The target is uroporphyrinogen-III synthase from Campylobacter avium, or possibly one domain of it, and the binder is a nanobody.

Target sequence: MIYLISAKAHNFKAVENICLSKIRLNEIDVNLKDFDTLITSSKNALKSLLKSECELSLKMQILTLSKESAQDFKKLAFKNVKTPKKAYMKDLLNEFQNELKDKKILYLRAKKVSFDLAKKAKNLNIKEIIAYENVYKKHRIKN

Starting nanobody: EVQLVESGGGLVQAGGSLRLSCVASGIISDDSILAWYRQPPGNERDWVATILNKRTLYADSVKGRFTVSRDNAKNTLYLQMNSLEPEDTATYYCWDFNEDIWGQGTLVTVSS

Modelled complex:
Amino acid sequence: MIYLISAKAHNFKAVENICLSKIRLNEIDVNLKDFDTLITSSKNALKSLLKSECELSLKMQILTLSKESAQDFKKLAFKNVKTPKKAYMKDLLNEFQNELKDKKILYLRAKKVSFDLAKKAKNLNIKEIIAYENVYKKHRIKN
Amino acid sequence: EVQLVESGGGLVQAGGSLRLSCVASGIISDDSILAWYRQPPGNERDWVATILNKRTLYADSVKGRFTVSRDNAKNTLYLQMNSLEPEDTATYYCWDFNEDIWGQGTLVTVSS
């Protein structure tokens, strides 16, 4: 089975070195009302959340890495959205850990991550869910 | 590339109903995340409703009065607006979350 999918499929052409990427969204089975704060690194976690049957809380605090991701949440009318100064999970933890100390935290993450937030922040009350994964397959398309 | 075109706006008396349509030039499927926004005169755009699969979400101000739906065969998103109030006066936009594109808007004016 061949997938030709790009989350940003700008100027894709059928040439020698086509990089195929696909995002698989997992269903999330949680009650968002059990949590004070949602932490996520990408738009894909938001897509997974919207695809799920979870009731959304637009007043819930959202911590996300980039301004672009934050705009996606704001466009869906989430009212409390913050980002770290640098778009890395390490920086998010460093900037917000005191604020998060007494919070119930839902962390929606990719299957593979470079920074293991739950392991690095054992003093925080974090429930971690793998909300999406990148599936990559490289194919060559000929005339 | 997907393009979105809204229609169905107009002048309506308070308590009345309108149905807005948003036709996409590309394919709409159950995996599409589609939303309605509105921009009241002199204000910023406010979220109204979102549809994905069978899931619908509504702003508190329109819940129970507005219904979002879609017809995938016609590549069309709908907003049924009932029990309209003067506060619903706005330009209504549809938005495709996945493509991050907006329509040009359709004006709804609700008179008292």

The target site spans two helical stretches, Lys43 to Lys51 and Asp72 to Leu76, and nearby loop residues, including Ser52 to Leu56. It is rich in lysine and leucine. Numbering is sequential along each chain and follows no antibody scheme. All structures and effects on binding here are computed, and none has been tested experimentally.

## Candidate 1

Problem: The starting nanobody has no reliably modeled position on the target. What happens on changing its CDR2 residue Leu57 to Arg?

Solution: The candidate is a better predicted binder and becomes the current lead. Arg57 rests against target Leu56, and its longer side chain may help settle the nanobody beside that loop.

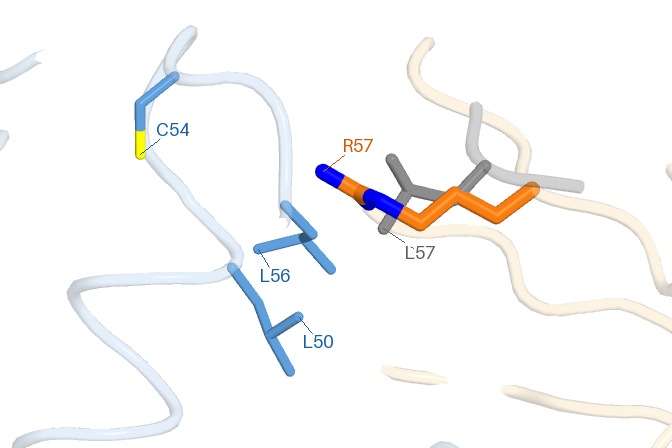
Leu57 to Arg, with the old side chain gray, the new one orange, and target Leu50, Cys54 and Leu56 blue. Only one of the repeated predictions is pictured each time, with dashes for its possible hydrogen bonds; the discussion ignores those that don't recur across predictions.

## Candidate 2

Problem: In CDR2, Arg55 hydrogen-bonds to the backbone of target Ser52, Glu53 and Cys54, and lies against Glu53 in a salt bridge. How does changing Arg55 to Gln fare?

Solution: It is predicted to be strongly deleterious. No dependable binding arrangement remains, perhaps because glutamine is shorter and cannot form the salt bridge.

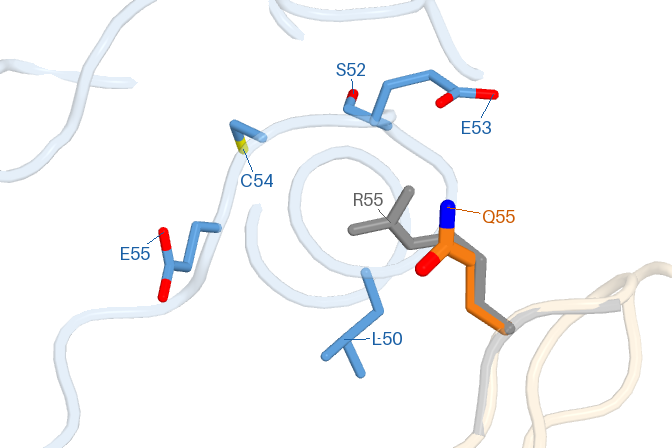
Arg55 to Gln, overlaid on the earlier pose, with target Ser52, Glu53 and Cys54.

## Candidate 3

Problem: Given the same contacts with the target loop, what follows from changing binder Arg55 to His?

Solution: This is a far poorer predicted binder than the current lead, and its placement is uncertain. Histidine is short and mostly uncharged at neutral pH, so it probably pairs poorly with target Glu53.

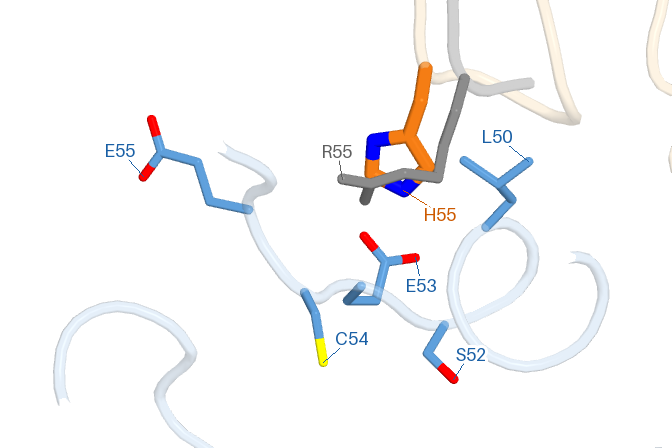
Arg55 to His beside target Ser52, Glu53 and Cys54.

## Candidate 4

Problem: In CDR3, Asp100 forms a salt bridge with target Lys75 but sits near the like charge of target Asp72. What does changing Asp100 to Phe do?

Solution: It is predicted to destabilize the complex greatly, leaving no clear docking position. Losing the salt bridge and adding a bulky ring likely outweigh any relief from repulsion.

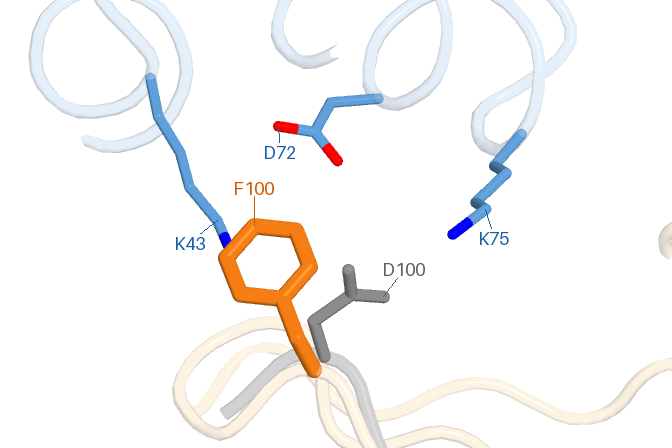
Asp100 to Phe, overlaid on the earlier pose, with target Lys43, Asp72 and Lys75.

## Candidate 5

Problem: Leu52 in CDR2 lies against target Leu50 and Lys51. What is the effect of changing Leu52 to Glu?

Solution: The change is predicted to be deleterious, and the nanobody loses its defined placement. Despite the nearby lysine, this spot seems to suit a nonpolar side chain.

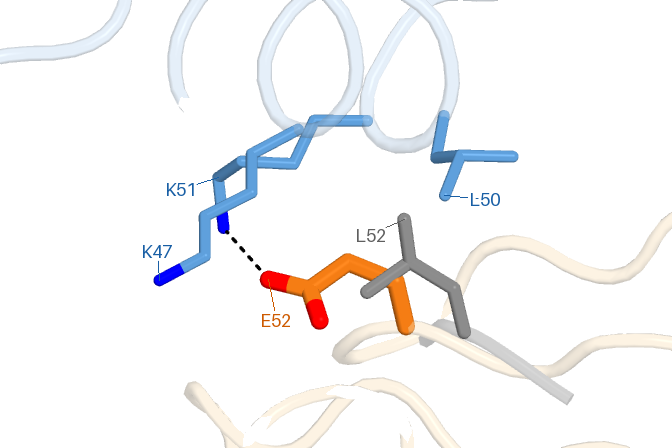
Leu52 to Glu near target Lys47, Leu50 and Lys51.

## Candidate 6

Problem: Binder Arg55 reaches both target Glu53 and the surrounding backbone. What comes of changing Arg55 to Ser?

Solution: A poorer predicted binder results, with no trustworthy pose. Serine is probably too small to span those contacts, and it carries no charge.

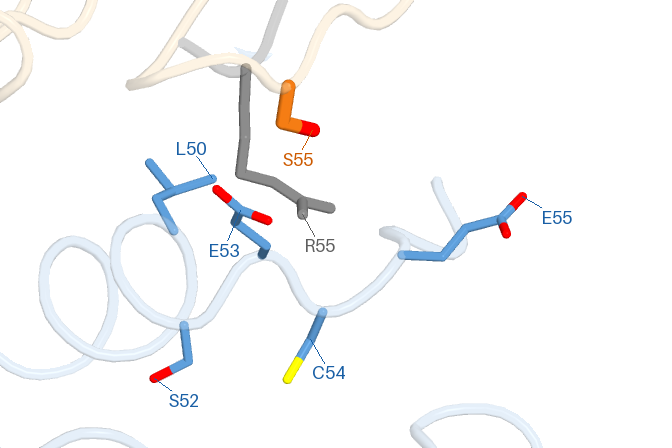
Arg55 to Ser with target Ser52, Glu53 and Cys54.

## Candidate 7

Problem: Binder Leu52 still touches target Leu50 and Lys51. How does the complex respond to changing Leu52 to Val?

Solution: The change is predicted to stabilize it, and Val52 joins Arg57 in the current lead. Val52 touches only target Lys51, while binder Asp31 gains a salt bridge to that lysine and binder Phe97 meets target Leu50. A smaller nonpolar side chain may let its neighbors fit more closely.

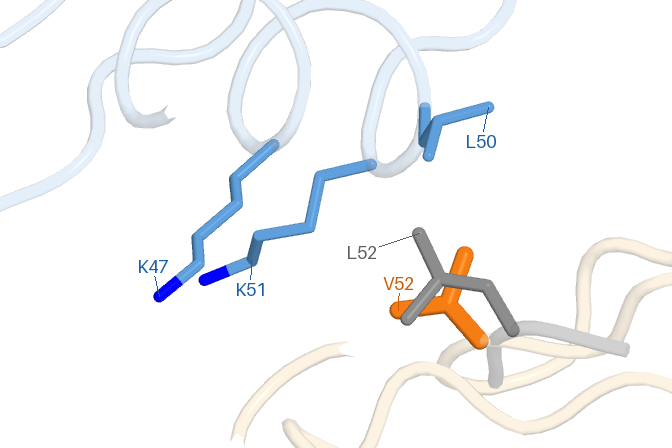
Leu52 to Val near target Lys47, Leu50 and Lys51.

## Candidate 8

Problem: Binder Val52 touches target Lys51, while Arg55 bonds to the backbone of target Ser52 and Glu53 and pairs with the latter's charge. What about changing Val52 to Ile and Arg55 to His together?

Solution: The pair is predicted to be highly deleterious, and no settled pose emerges. His55 is the likelier cause, given candidate 3, but the effect of Ile52 is not isolated.

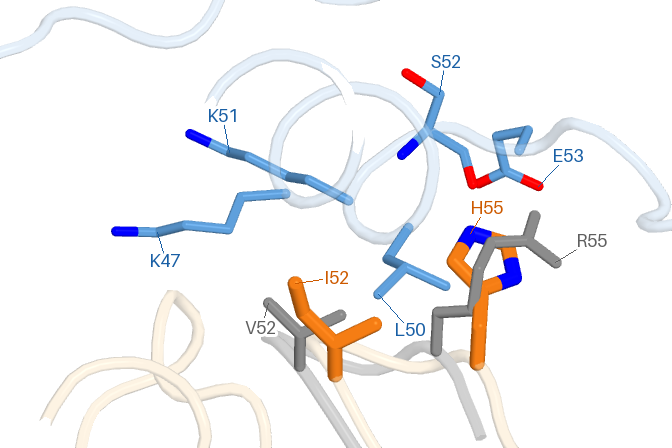
Val52 to Ile and Arg55 to His with target Leu50, Lys51, Ser52 and Glu53.

## Candidate 9

Problem: Binder Arg57 now hydrogen-bonds to the backbone of target Leu50, Ser52 and Cys54, and rests on Leu50 and Leu56. What happens on changing Arg57 to Trp?

Solution: The candidate is a poorer predicted binder. Trp57 keeps both leucine contacts but none of the hydrogen bonds, and binder Phe97 leaves target Leu50. Gains elsewhere, including binder Trp47 against target Leu58, apparently do not compensate.

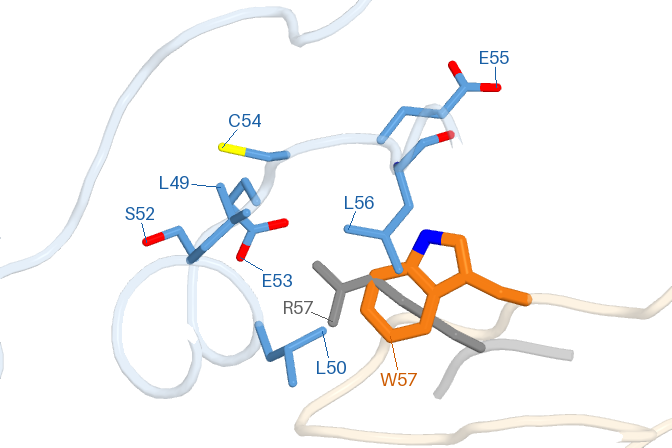
Arg57 to Trp beside target Leu50, Ser52, Cys54 and Leu56.

## Candidate 10

Problem: With Val52 present, and Arg57 engaging the target's backbone and leucines, what does reverting Arg57 to Leu do?

Solution: It is predicted to destabilize the complex. Leu57 touches only target Leu56, and despite some new contacts elsewhere, binder Arg55 loses its salt bridge and Phe97 its contact with target Leu50. The likely reason is that leucine's side chain cannot donate hydrogen bonds.

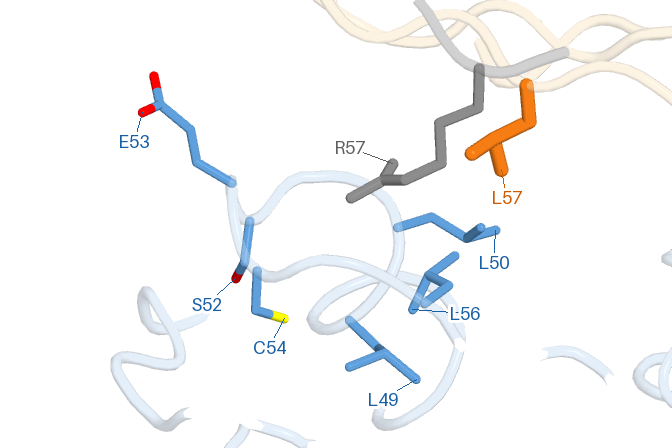
Arg57 to Leu near target Leu50, Ser52, Cys54 and Leu56.

## Candidate 11

Problem: In CDR3, Phe97 nestles among target Lys43, Leu46, Lys47, Leu50 and Asp72, with a backbone hydrogen bond to Lys43, while Asn98 only grazes the two lysines. How does changing Phe97 to Trp and Asn98 to Ala turn out?

Solution: Together they are predicted to be deleterious. Trp97 gains target Leu76 but loses Lys43, and Ala98 makes no lasting contact. The larger ring may shift CDR3, though either change could be responsible.

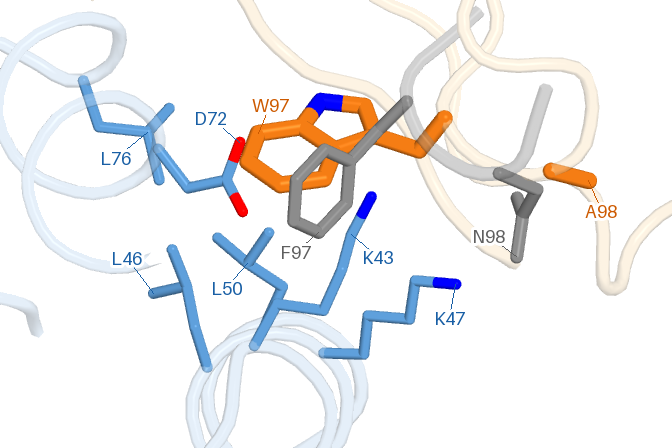
Phe97 to Trp and Asn98 to Ala with target Lys43, Leu46, Lys47, Leu50, Asp72 and Leu76.

## Candidate 12

Problem: Binder Arg57 combines hydrogen bonds to the target backbone with packing against leucines. What follows from changing Arg57 to Tyr?

Solution: The result is a much poorer predicted binder. Tyr57 retains only the bond to target Cys54 and the contact with Leu56. Binder Trp47 gains target Leu58, but Phe97 and Trp102 part from target Leu50 and Lys75, respectively. Lost hydrogen bonds probably contribute, although the contacts do not fully explain why tyrosine costs more than tryptophan or leucine.

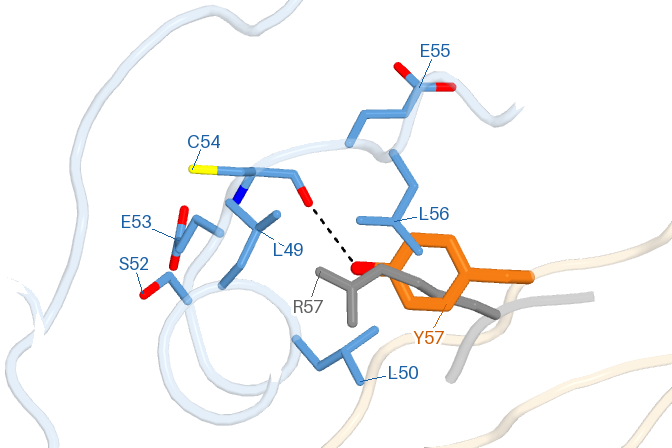
Arg57 to Tyr beside target Leu50, Ser52, Cys54 and Leu56.

## Candidate 13

Problem: Binder Arg55 holds the backbone of target Ser52 and Glu53, along with its salt bridge. What is the effect of changing Arg55 to Asn?

Solution: This change is predicted to destabilize the complex. Asn55 bonds to the backbone of target Lys51 and Ser52 and still touches Glu53, while binder Phe97 trades target Leu50 for Leu76. The salt bridge is gone, suggesting that hydrogen bonds alone cannot replace the charge.

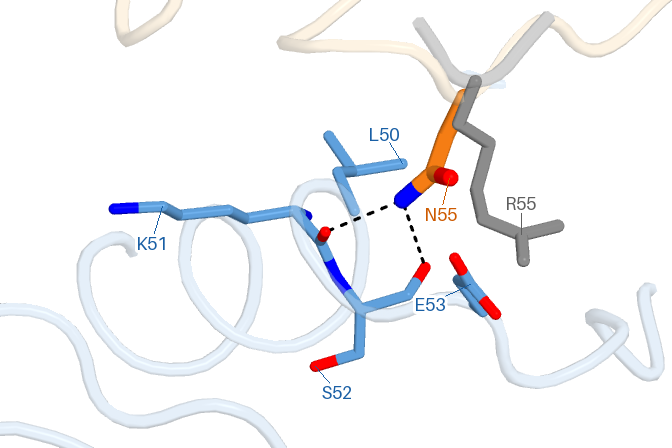
Arg55 to Asn with target Lys51, Ser52 and Glu53.

## Candidate 14

Problem: Binder Arg55 pairs with target Glu53, and Asn98 just brushes target Lys43 and Lys47. What comes of changing Arg55 to Lys and Asn98 to Asp?

Solution: The combination is predicted to be beneficial, and both changes enter the current lead. Lys55 gives up the backbone bonds but leans on target Glu53 and forms a salt bridge with target Glu55, while Asp98 forms one with target Lys47. Complementary charges plausibly explain the gain, but neither change can be credited alone.

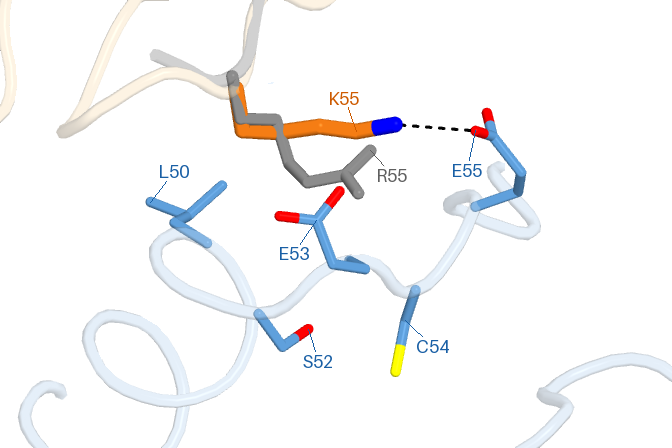
Arg55 to Lys near target Glu53 and Glu55.

## Candidate 15

Problem: Binder Asp98 now pairs with target Lys47. How does changing Asp98 to Ile fare?

Solution: It gives a poorer predicted binder, so Asp98 stays. Ile98 still touches Lys47, which suggests that the charge pairing is worth more here than nonpolar contact.

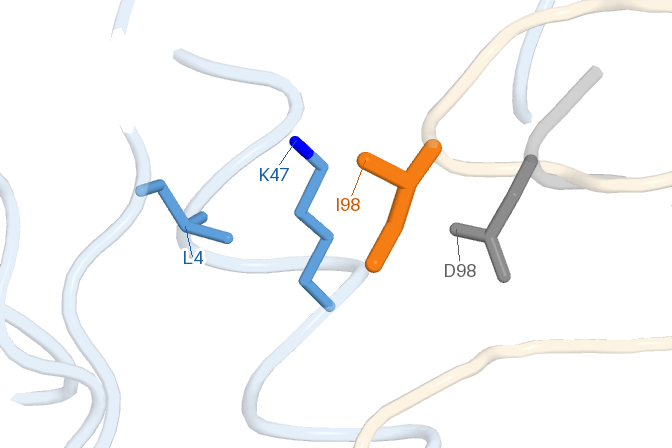
Asp98 to Ile with target Leu4 and Lys47.

## What the target asks of a binder

Candidate 14 is the best design overall and a far better predicted binder than the start, though its modeled interface carries only moderate confidence. It combines Leu52 to Val, Arg55 to Lys, Leu57 to Arg and Asn98 to Asp.

Final nanobody: EVQLVESGGGLVQAGGSLRLSCVASGIISDDSILAWYRQPPGNERDWVATIVNKKTRYADSVKGRFTVSRDNAKNTLYLQMNSLEPEDTATYYCWDFDEDIWGQGTLVTVSS

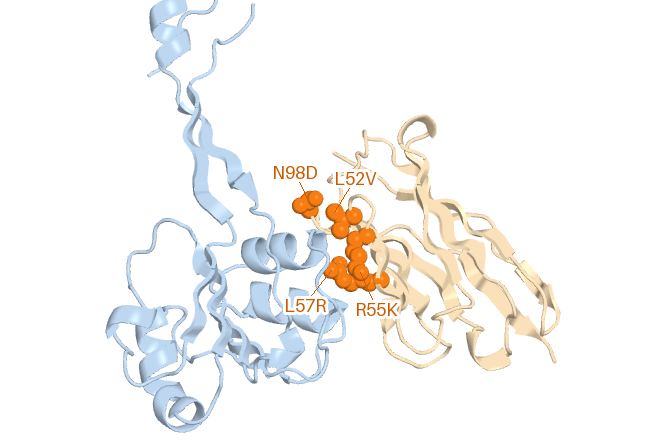
The final complex, with the target pale blue, the binder pale orange, and side chains that differ from the start as orange spheres.

Along the target's loop, the predictions favor long, positively charged side chains. Binder position 57 does best with arginine, which in the final model bonds to the backbone of target Leu49, Leu50, Ser52 and Cys54. Position 55 suits arginine or lysine, within reach of target Glu53 or Glu55.

Along the helices, they favor acidic partners for the lysines: binder Asp31, Asp98 and Asp100 pair with target Lys51, Lys47 and Lys75, respectively. Nonpolar packing comes from a compact Val52 against target Leu50 and Lys51, and from Phe97 beside target Leu46. Binder Ile33 adds contact nearby, Tyr37, Trp95 and Trp102 surround target Lys75, and Trp47 meets target Ala77, although these, like Asp31, are never varied.

The predictions disfavor uncharged residues at binder position 55, leucine or aromatic rings at 57, glutamate at 52, and hydrophobic replacements for the aspartates at 98 and 100.